# Fitting a nanobody to a helical patch on LsrG

The bacterial autoinducer 2-degrading protein LsrG poses a problem of mixed chemistry. At the largely helical site considered here, greasy side chains lie among charges, polar groups and exposed backbone. A binder has to cover the nonpolar surface while making up for the hydrogen bonds that the polar groups lose as water leaves.

The target sequence is: MFGILFRIEAQPGKYQELVDFMKWDGKVCRDQEPGTLRFEFYRDPKDENALYVYEAYRDTQAFEAHKNNAPFQRWISGLQAELGTNLKILFRGEAAWSPED

The starting binder, a 116-residue nanobody, is: EVQLVESGGGLVQAGGSLRLSCAASGSIFGVLSIGWYRQAPGKQRVVVASILSNGGLYYSNSVKGRFTISRDNAKNTVYLQMNSLKPEDTAVYYCWLLREDGTEYWGQGTQVTVSS

Modelled complex:
Amino acid sequence: MFGILFRIEAQPGKYQELVDFMKWDGKVCRDQEPGTLRFEFYRDPKDENALYVYEAYRDTQAFEAHKNNAPFQRWISGLQAELGTNLKILFRGEAAWSPED
Amino acid sequence: EVQLVESGGGLVQAGGSLRLSCAASGSIFGVLSIGWYRQAPGKQRVVVASILSNGGLYYSNSVKGRFTISRDNAKNTVYLQMNSLKPEDTAVYYCWLLREDGTEYWGQGTQVTVSS
């Protein structure tokens, strides 16, 4: 299992659209990606225009499956830069422990 | 590091055609997507077309059927063939490249002006 945490700011006037995209991605993860163990996003308490997004995958094969789904493909096709800016990966790494251990 | 240089913009009459080019140089491995954005006066920058790492193509609804994105890997160049141009296509067109780590690279932009 590995996790990815990133922070992203919404483009001006795009906060709700960014939230709506993240909801769509999360629904696809829940409904179509058994290897995507977590997909959650949180408001930044210091910046009302930013989100923290946490993703957890069983393994690299699960992440490759996520990258093949429609939300990820739309994101990389250009939606990332239309909706967001200043994307920063805060960590990417293997779980040191999980409650499933 | 990646550098992107656009060319091929200009003034054209409505119904005409232009072909934009974007020459990419530097470290161009690990690319998730490469393509074109445009920014009309007073508007936000929006995606026009892109080529995804799996070979898939994306077009915005406003340009489908009129614009064609392609690439020449031998030249590390991406093209946007723009046909049936409309005054609404007037914008600065930017080449854009997205890496696997989320890093974005932008060209300087090339002006396209479509007169009626």

All structures and effects on binding here are computed predictions, with nothing measured. Numbering runs sequentially along each chain rather than following an antibody scheme. Every mutation is in the binder, and each variant is compared with the parent sequence, the best design so far.

## Where the CDR1 and CDR2 loops meet the helix

Would S33F/L98W compromise the binder's hold on the target? Yes, the predicted hold is far weaker. In the parent sequence, Ser33 in CDR1 and Leu98 in CDR3 both rest against target Ile76, and the serine hydrogen-bonds to its backbone. The variant has no reliable bound pose, perhaps because two large rings crowd the same spot.

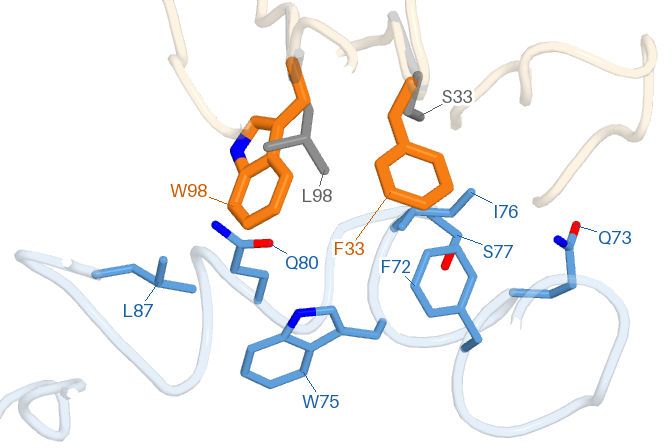
S33F/L98W overlaid on the parent pose near target Ile76 and Gln80, with old side chains gray, new ones orange and target residues blue. The close-ups each come from a single predicted structure, whose polar contacts are dashed; the text follows the consensus of the predictions, so the two can differ.

Which way does binding move with S33A/G56N? Upward: predicted binding improves, and this variant becomes the parent sequence. Binder Ala33 gives up the hydrogen bond and only grazes target Ile76, while Asn56 in CDR2 brushes target Gln73, where glycine had no steady partner. These faint contacts do not explain the gain, but the serine's bond appears dispensable.

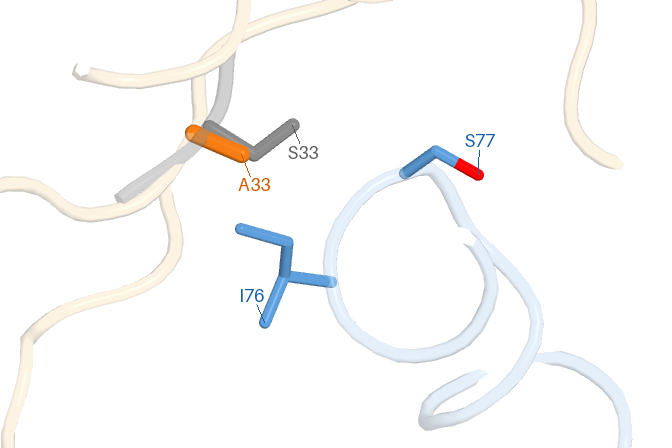
S33A beside target Ile76 and Ser77.

Does S50H/N56Q favour or disfavour binding? It strongly disfavours predicted binding. Binder Ser50 in CDR2 sits against target Ser77 and hydrogen-bonds to its backbone, whereas Asn56 is peripheral. With both enlarged, no convincing pose emerges. Histidine may be too bulky for an approach so close to the backbone.

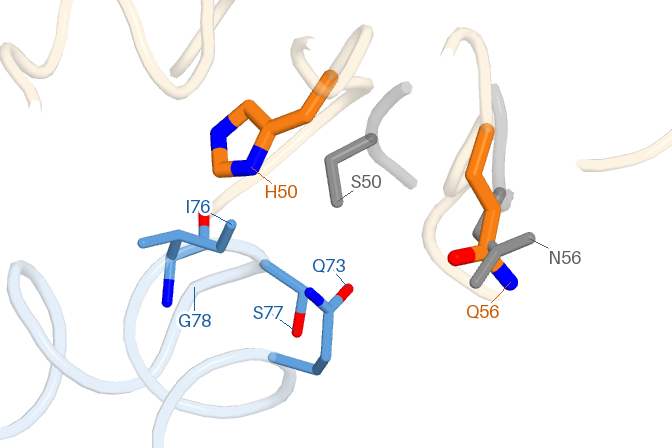
S50H/N56Q near target Gln73, Ser77 and Gly78.

Is A33R/N54S likely to loosen the hold? Yes, the modelled loss is large, and the binder's placement becomes uncertain. Arginine puts a long, charged chain where alanine just reaches the nonpolar target Ile76. Serine may also be too short to replace the hydrogen bond from binder Asn54 to target Gln73.

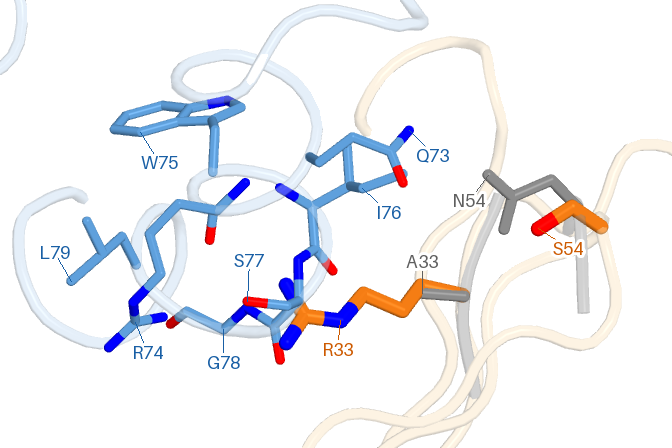
A33R/N54S overlaid on the parent pose near target Gln73 and Ile76.

## CDR3 and its neighbours

In which direction does D101E/T103I/E104L shift binding? Downward: computed binding deteriorates. Within CDR3, Glu101 skims target Leu87 and Ile89 as aspartate does, and now Arg92 too. Binder residue 103 still has no steady contact, and Leu104 takes over glutamate's packing against target Ala81. The cost may lie elsewhere, as binder Tyr58 loses its hydrogen bond to target Arg74 and binder Val46 its packing against target Glu82.

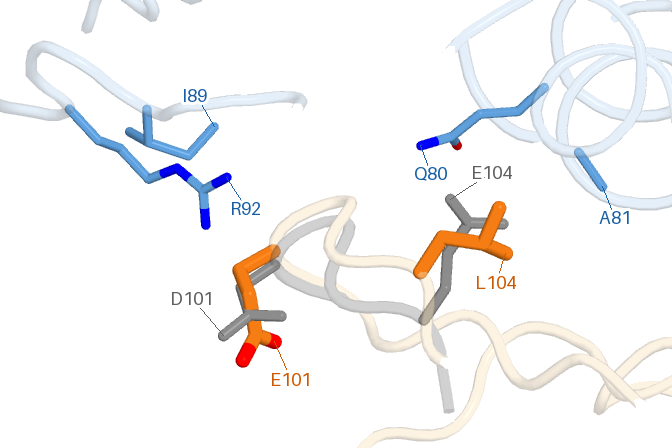
D101E and E104L with target Ala81, Ile89 and Arg92.

Does E100Q/E104Y help or hinder binding? It hinders it in the prediction. Binder Tyr104 extends the packing from target Ala81 to Gln80, but binder Gln100 loses glutamate's light touch on target Arg92. Removing a negative charge near that arginine may cost more than the ring adds.

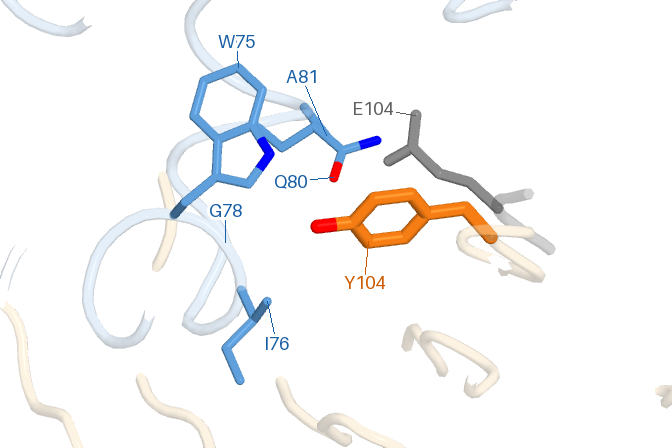
E104Y beside target Gln80 and Ala81.

Would L52T/Y58N/D101F weaken the grip? Yes, the expected grip is much weaker. In CDR2, Thr52 loses leucine's contact with target Gln73, and Asn58 loses tyrosine's packing and hydrogen bond with target Arg74. Binder Phe101 turns a marginal contact into packing against target Ile4, Phe63, Ile89 and Arg92, but this apparently cannot offset the losses along the helix.

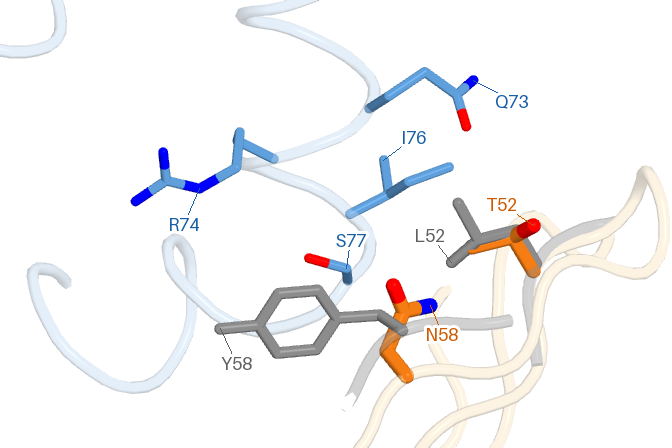
L52T and Y58N with target Gln73, Arg74 and Ser77.

Where does I34T/R99I/T103I take binding? Sharply upward in the prediction, making this the new parent sequence. None of these positions, one in CDR1 and two in CDR3, steadily contacts the target before or after. Yet binder Glu100 gains a salt bridge to target Lys67, and binder Asp101 pairs with target Arg92 and lies against target Ile89, while binder Glu104 eases away from target Ala81. The mutations may reshape CDR3 so that its acids meet these positive charges, though none can be credited alone.

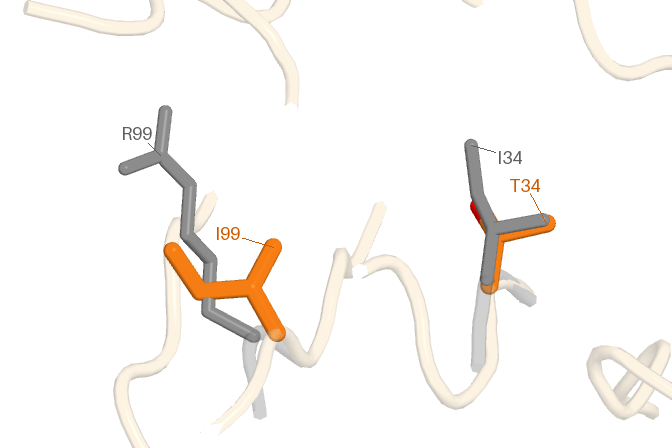
I34T and R99I, with no target residue close enough to draw.

Is L52V/L98I/E104Y favourable or unfavourable? It is predicted to be very unfavourable. Binder Leu52 spans target Gln73, Ile76 and Ser77, but the shorter valine keeps only the last. Binder Ile98 retains target Ile76, and Tyr104 firms up a light contact with target Gln80. Meanwhile, framework Tyr37 loses its hold on target Gly78 and Ala81, suggesting a disturbance that spreads beyond the mutated sites.

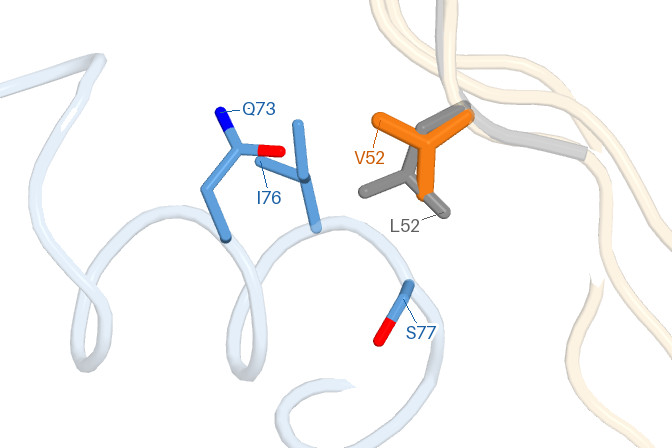
L52V facing target Gln73, Ile76 and Ser77.

Would L32F/W96R/G102R compromise the hold? Yes, the modelled hold weakens despite new contacts. Binder Phe32 reaches beyond target Ile76 to Lys67 and Phe72, and binder Arg96 replaces a loosely touching tryptophan with a hydrogen bond to target Gln80. Binder Arg102 trades glycine's backbone bond to that glutamine for a salt bridge to target Glu55 and packing against target Phe6 and Leu87. The likely price is the loss of polar links from binder Tyr37, Tyr58 and Glu100.

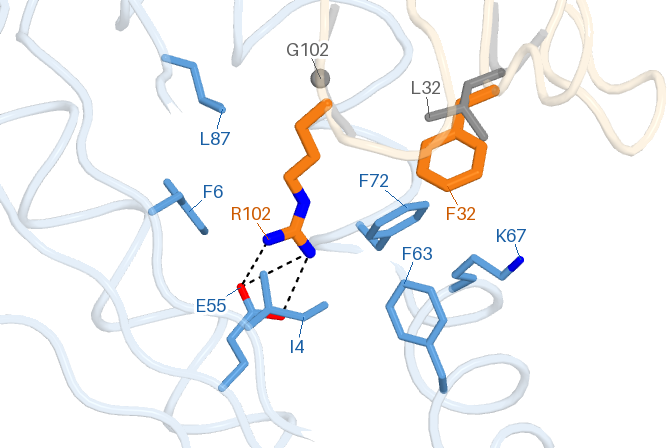
L32F and G102R among target Phe6, Glu55, Lys67 and Phe72.

How does binding respond to N56R/E100M/G102P? Predicted binding falls steeply, leaving no dependable pose. Binder Asn56 has little contact to lose, but methionine cannot keep Glu100's salt bridge to target Lys67. Proline restricts the backbone and lacks an amide hydrogen, which may disrupt the bond from binder Gly102 to target Gln80.

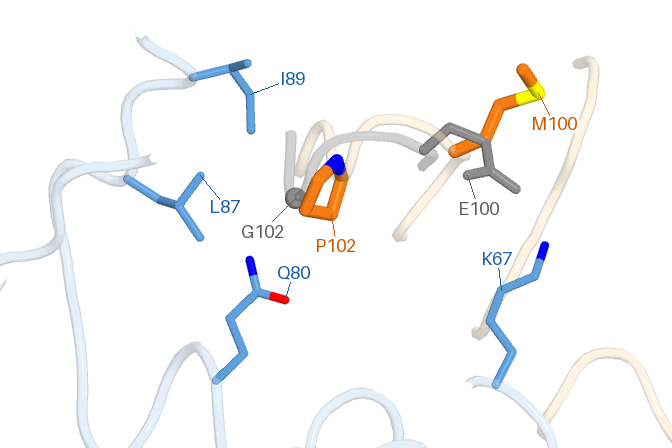
E100M and G102P near target Lys67 and Gln80.

## Around target Gln73, Ile76 and Ser77

Does L32K/S50D/N54T work for or against binding? Heavily against, by the prediction, and the binder cannot be placed reliably. Lysine brings charge to the greasy contact between binder Leu32 and target Ile76. The other mutations alter the side chains that hydrogen-bond to target Ser77 and Gln73, so all three are plausible causes.

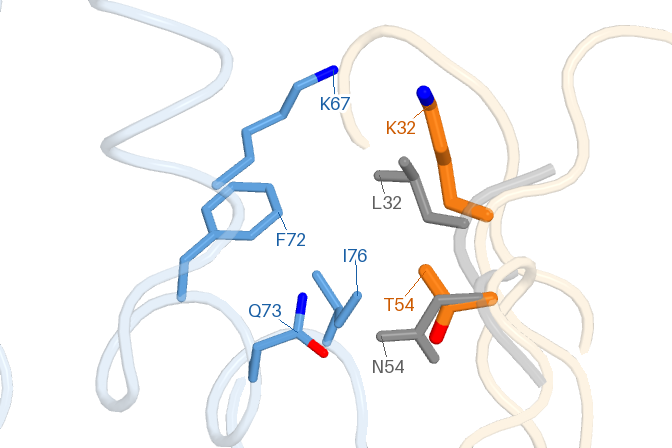
L32K and N54T overlaid on the parent pose near target Gln73 and Ile76.

Is L52F/N54R/L98F likely to weaken the hold? Yes, the computed hold is far poorer, with no settled pose. Both binder leucines lie against target Ile76, and rigid rings may fit badly there despite being nonpolar. Arginine also replaces the compact amide that bonds to target Gln73.

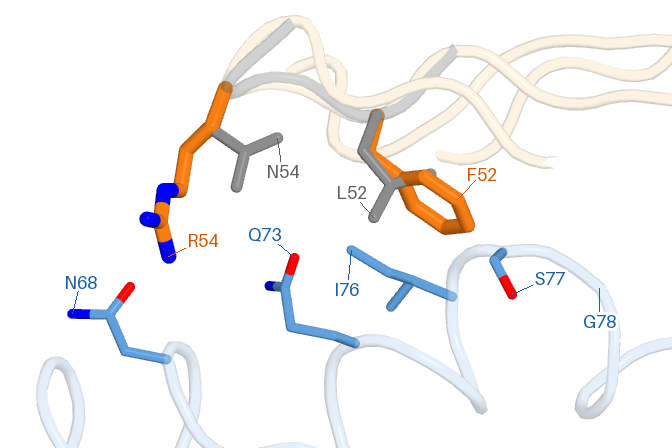
L52F and N54R overlaid on the parent pose near target Gln73, Ile76 and Ser77.

Which way does L32D/E100D move binding? Far downward in the prediction. Binder Asp100 keeps the salt bridge to target Lys67, and Asp32 adds another while still touching target Ile76. Holding a carboxylate against that isoleucine, in place of leucine, probably costs more than the extra pairing returns. Binder Tyr37 also loses its packing against target Gly78.

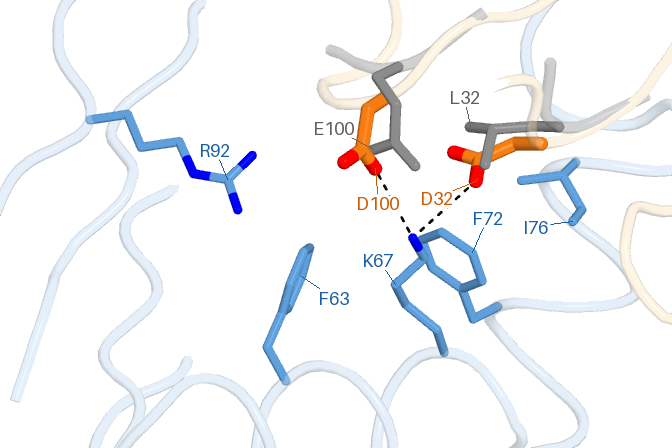
L32D/E100D with target Lys67 and Ile76.

Does N54Q/E104T favour or disfavour binding? It greatly disfavours modelled binding. The longer binder Gln54 hydrogen-bonds to target Asn68 instead of Gln73, while binder position 104 stays marginal. Binder Asp101 also stops packing against target Ile89. Reach may matter at position 54, although this pair does not isolate it.

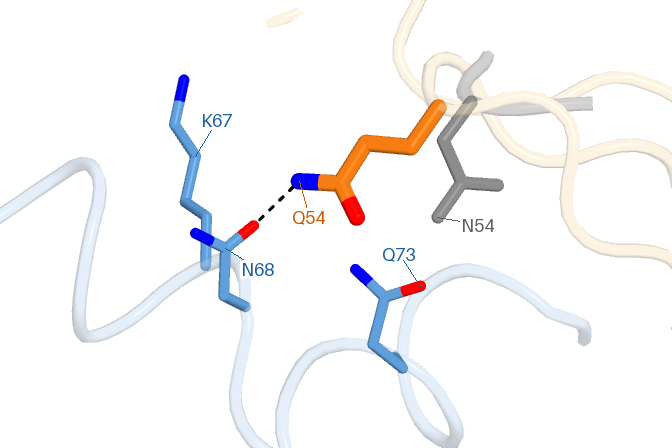
N54Q near target Asn68 and Gln73.

Would L52K/Y58R/L98S loosen the grip? Yes, severely in the prediction, and no trustworthy pose remains. The variant removes two leucines from around target Ile76 and swaps the tyrosine bonded to target Arg74 for a positive charge. Lost nonpolar cover and charge repulsion could both contribute.

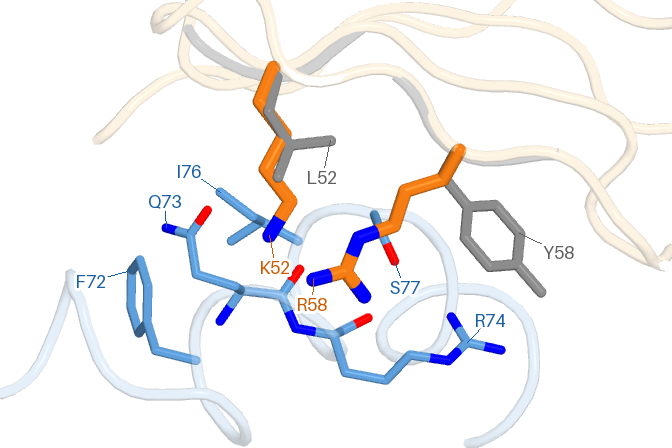
L52K and Y58R overlaid on the parent pose near target Arg74 and Ile76.

## Binder positions 58 and 102

In which direction does Y58N/W96Q/G102L shift binding? Neither: predicted binding is about the same, and the parent sequence stays. Binder Asn58 lets go of target Arg74, position 96 remains a light contact, and Tyr37 loses its hydrogen bond. Binder Leu102 preserves glycine's backbone bond to target Gln80 while adding packing against target Phe72, Trp75 and Leu87, which may balance those losses.

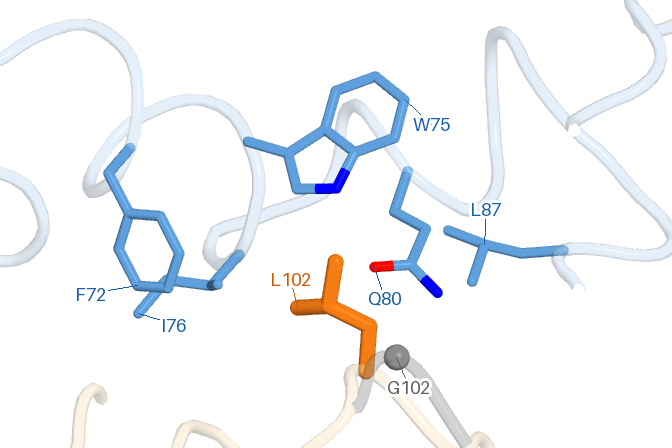
G102L among target Phe72, Trp75, Gln80 and Leu87.

Does L32Y/G102L help or hinder binding? It is predicted to hinder it greatly, with no clear bound arrangement. Since binder Leu102 is tolerated in the previous variant, suspicion falls on the larger tyrosine replacing Leu32 against target Ile76, or on the two mutations together.

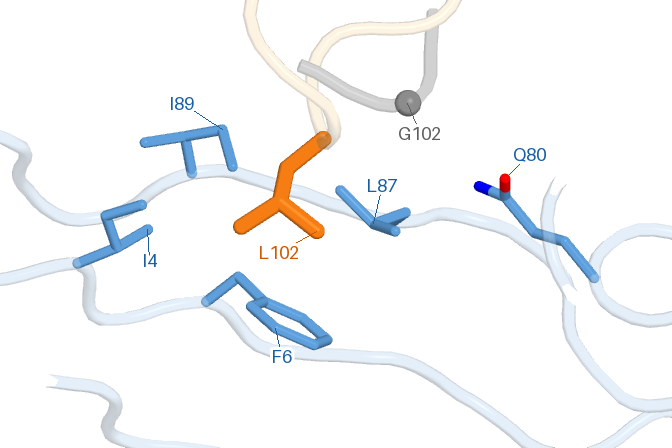
G102L near target Phe6, Gln80 and Leu87.

Would A33V/S50L/Y58E compromise the hold? Yes, the expected hold is far weaker and the pose uncertain. Valine and leucine add bulk close to target Ile76 and Ser77, and the hydroxyl of binder Ser50 disappears. Glutamate could in principle replace tyrosine as a partner for target Arg74, but it does not rescue this combination.

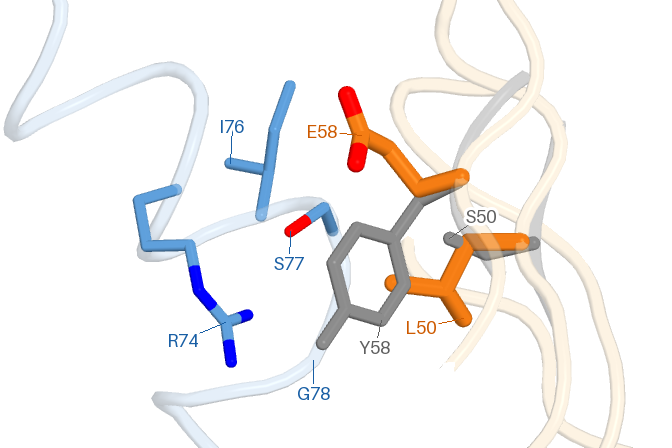
S50L and Y58E overlaid on the parent pose near target Arg74 and Ser77.

## The whole interface

The best design carries S33A/I34T/G56N/R99I/T103I and is predicted to bind far better than the start, with a confidently modelled interface.

Its sequence is: EVQLVESGGGLVQAGGSLRLSCAASGSIFGVLATGWYRQAPGKQRVVVASILSNGNLYYSNSVKGRFTISRDNAKNTVYLQMNSLKPEDTAVYYCWLLIEDGIEYWGQGTQVTVSS

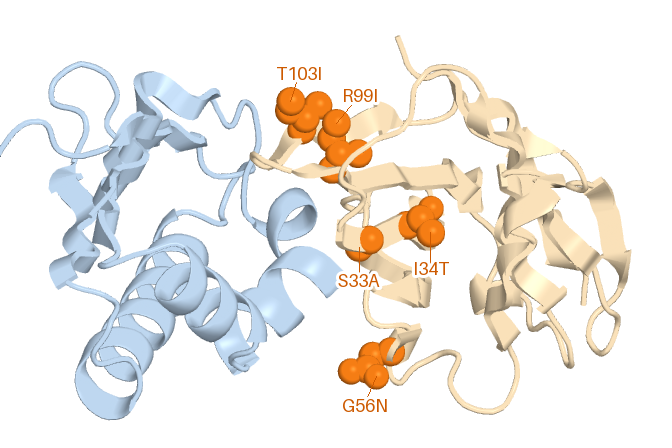
The final complex, with the target pale blue, the binder pale orange and side chains that differ from the start as orange spheres.

The predictions favour leucine-sized nonpolar side chains at binder positions 32, 52 and 98, surrounding target Ile76, with small residues at binder positions 33 and 50. Around this centre, binder Ser50, Asn54 and Tyr58 hydrogen-bond to target Ser77, Gln73 and Arg74 respectively, and the backbone of binder Gly102 bonds to target Gln80. Positions 58 and 102 show some latitude in one combination.

The unmutated framework contributes too, with Tyr37, Val46, Val47 and Trp106 covering target Gly78, Ala81 and Glu82. In CDR3, the favoured design pairs Glu100 and Asp101 with target Lys67 and Arg92, apparently helped by residues that make no steady contact themselves.

Because every variant combines mutations, the warnings are inferences. The predictions disfavour bulk at binder positions 33 and 50, charges or aromatic rings in place of the three leucines, and a change of reach at position 54. They favour preserving the fit along the helix while positioning the CDR3 acids, over adding contacts at the expense of existing ones.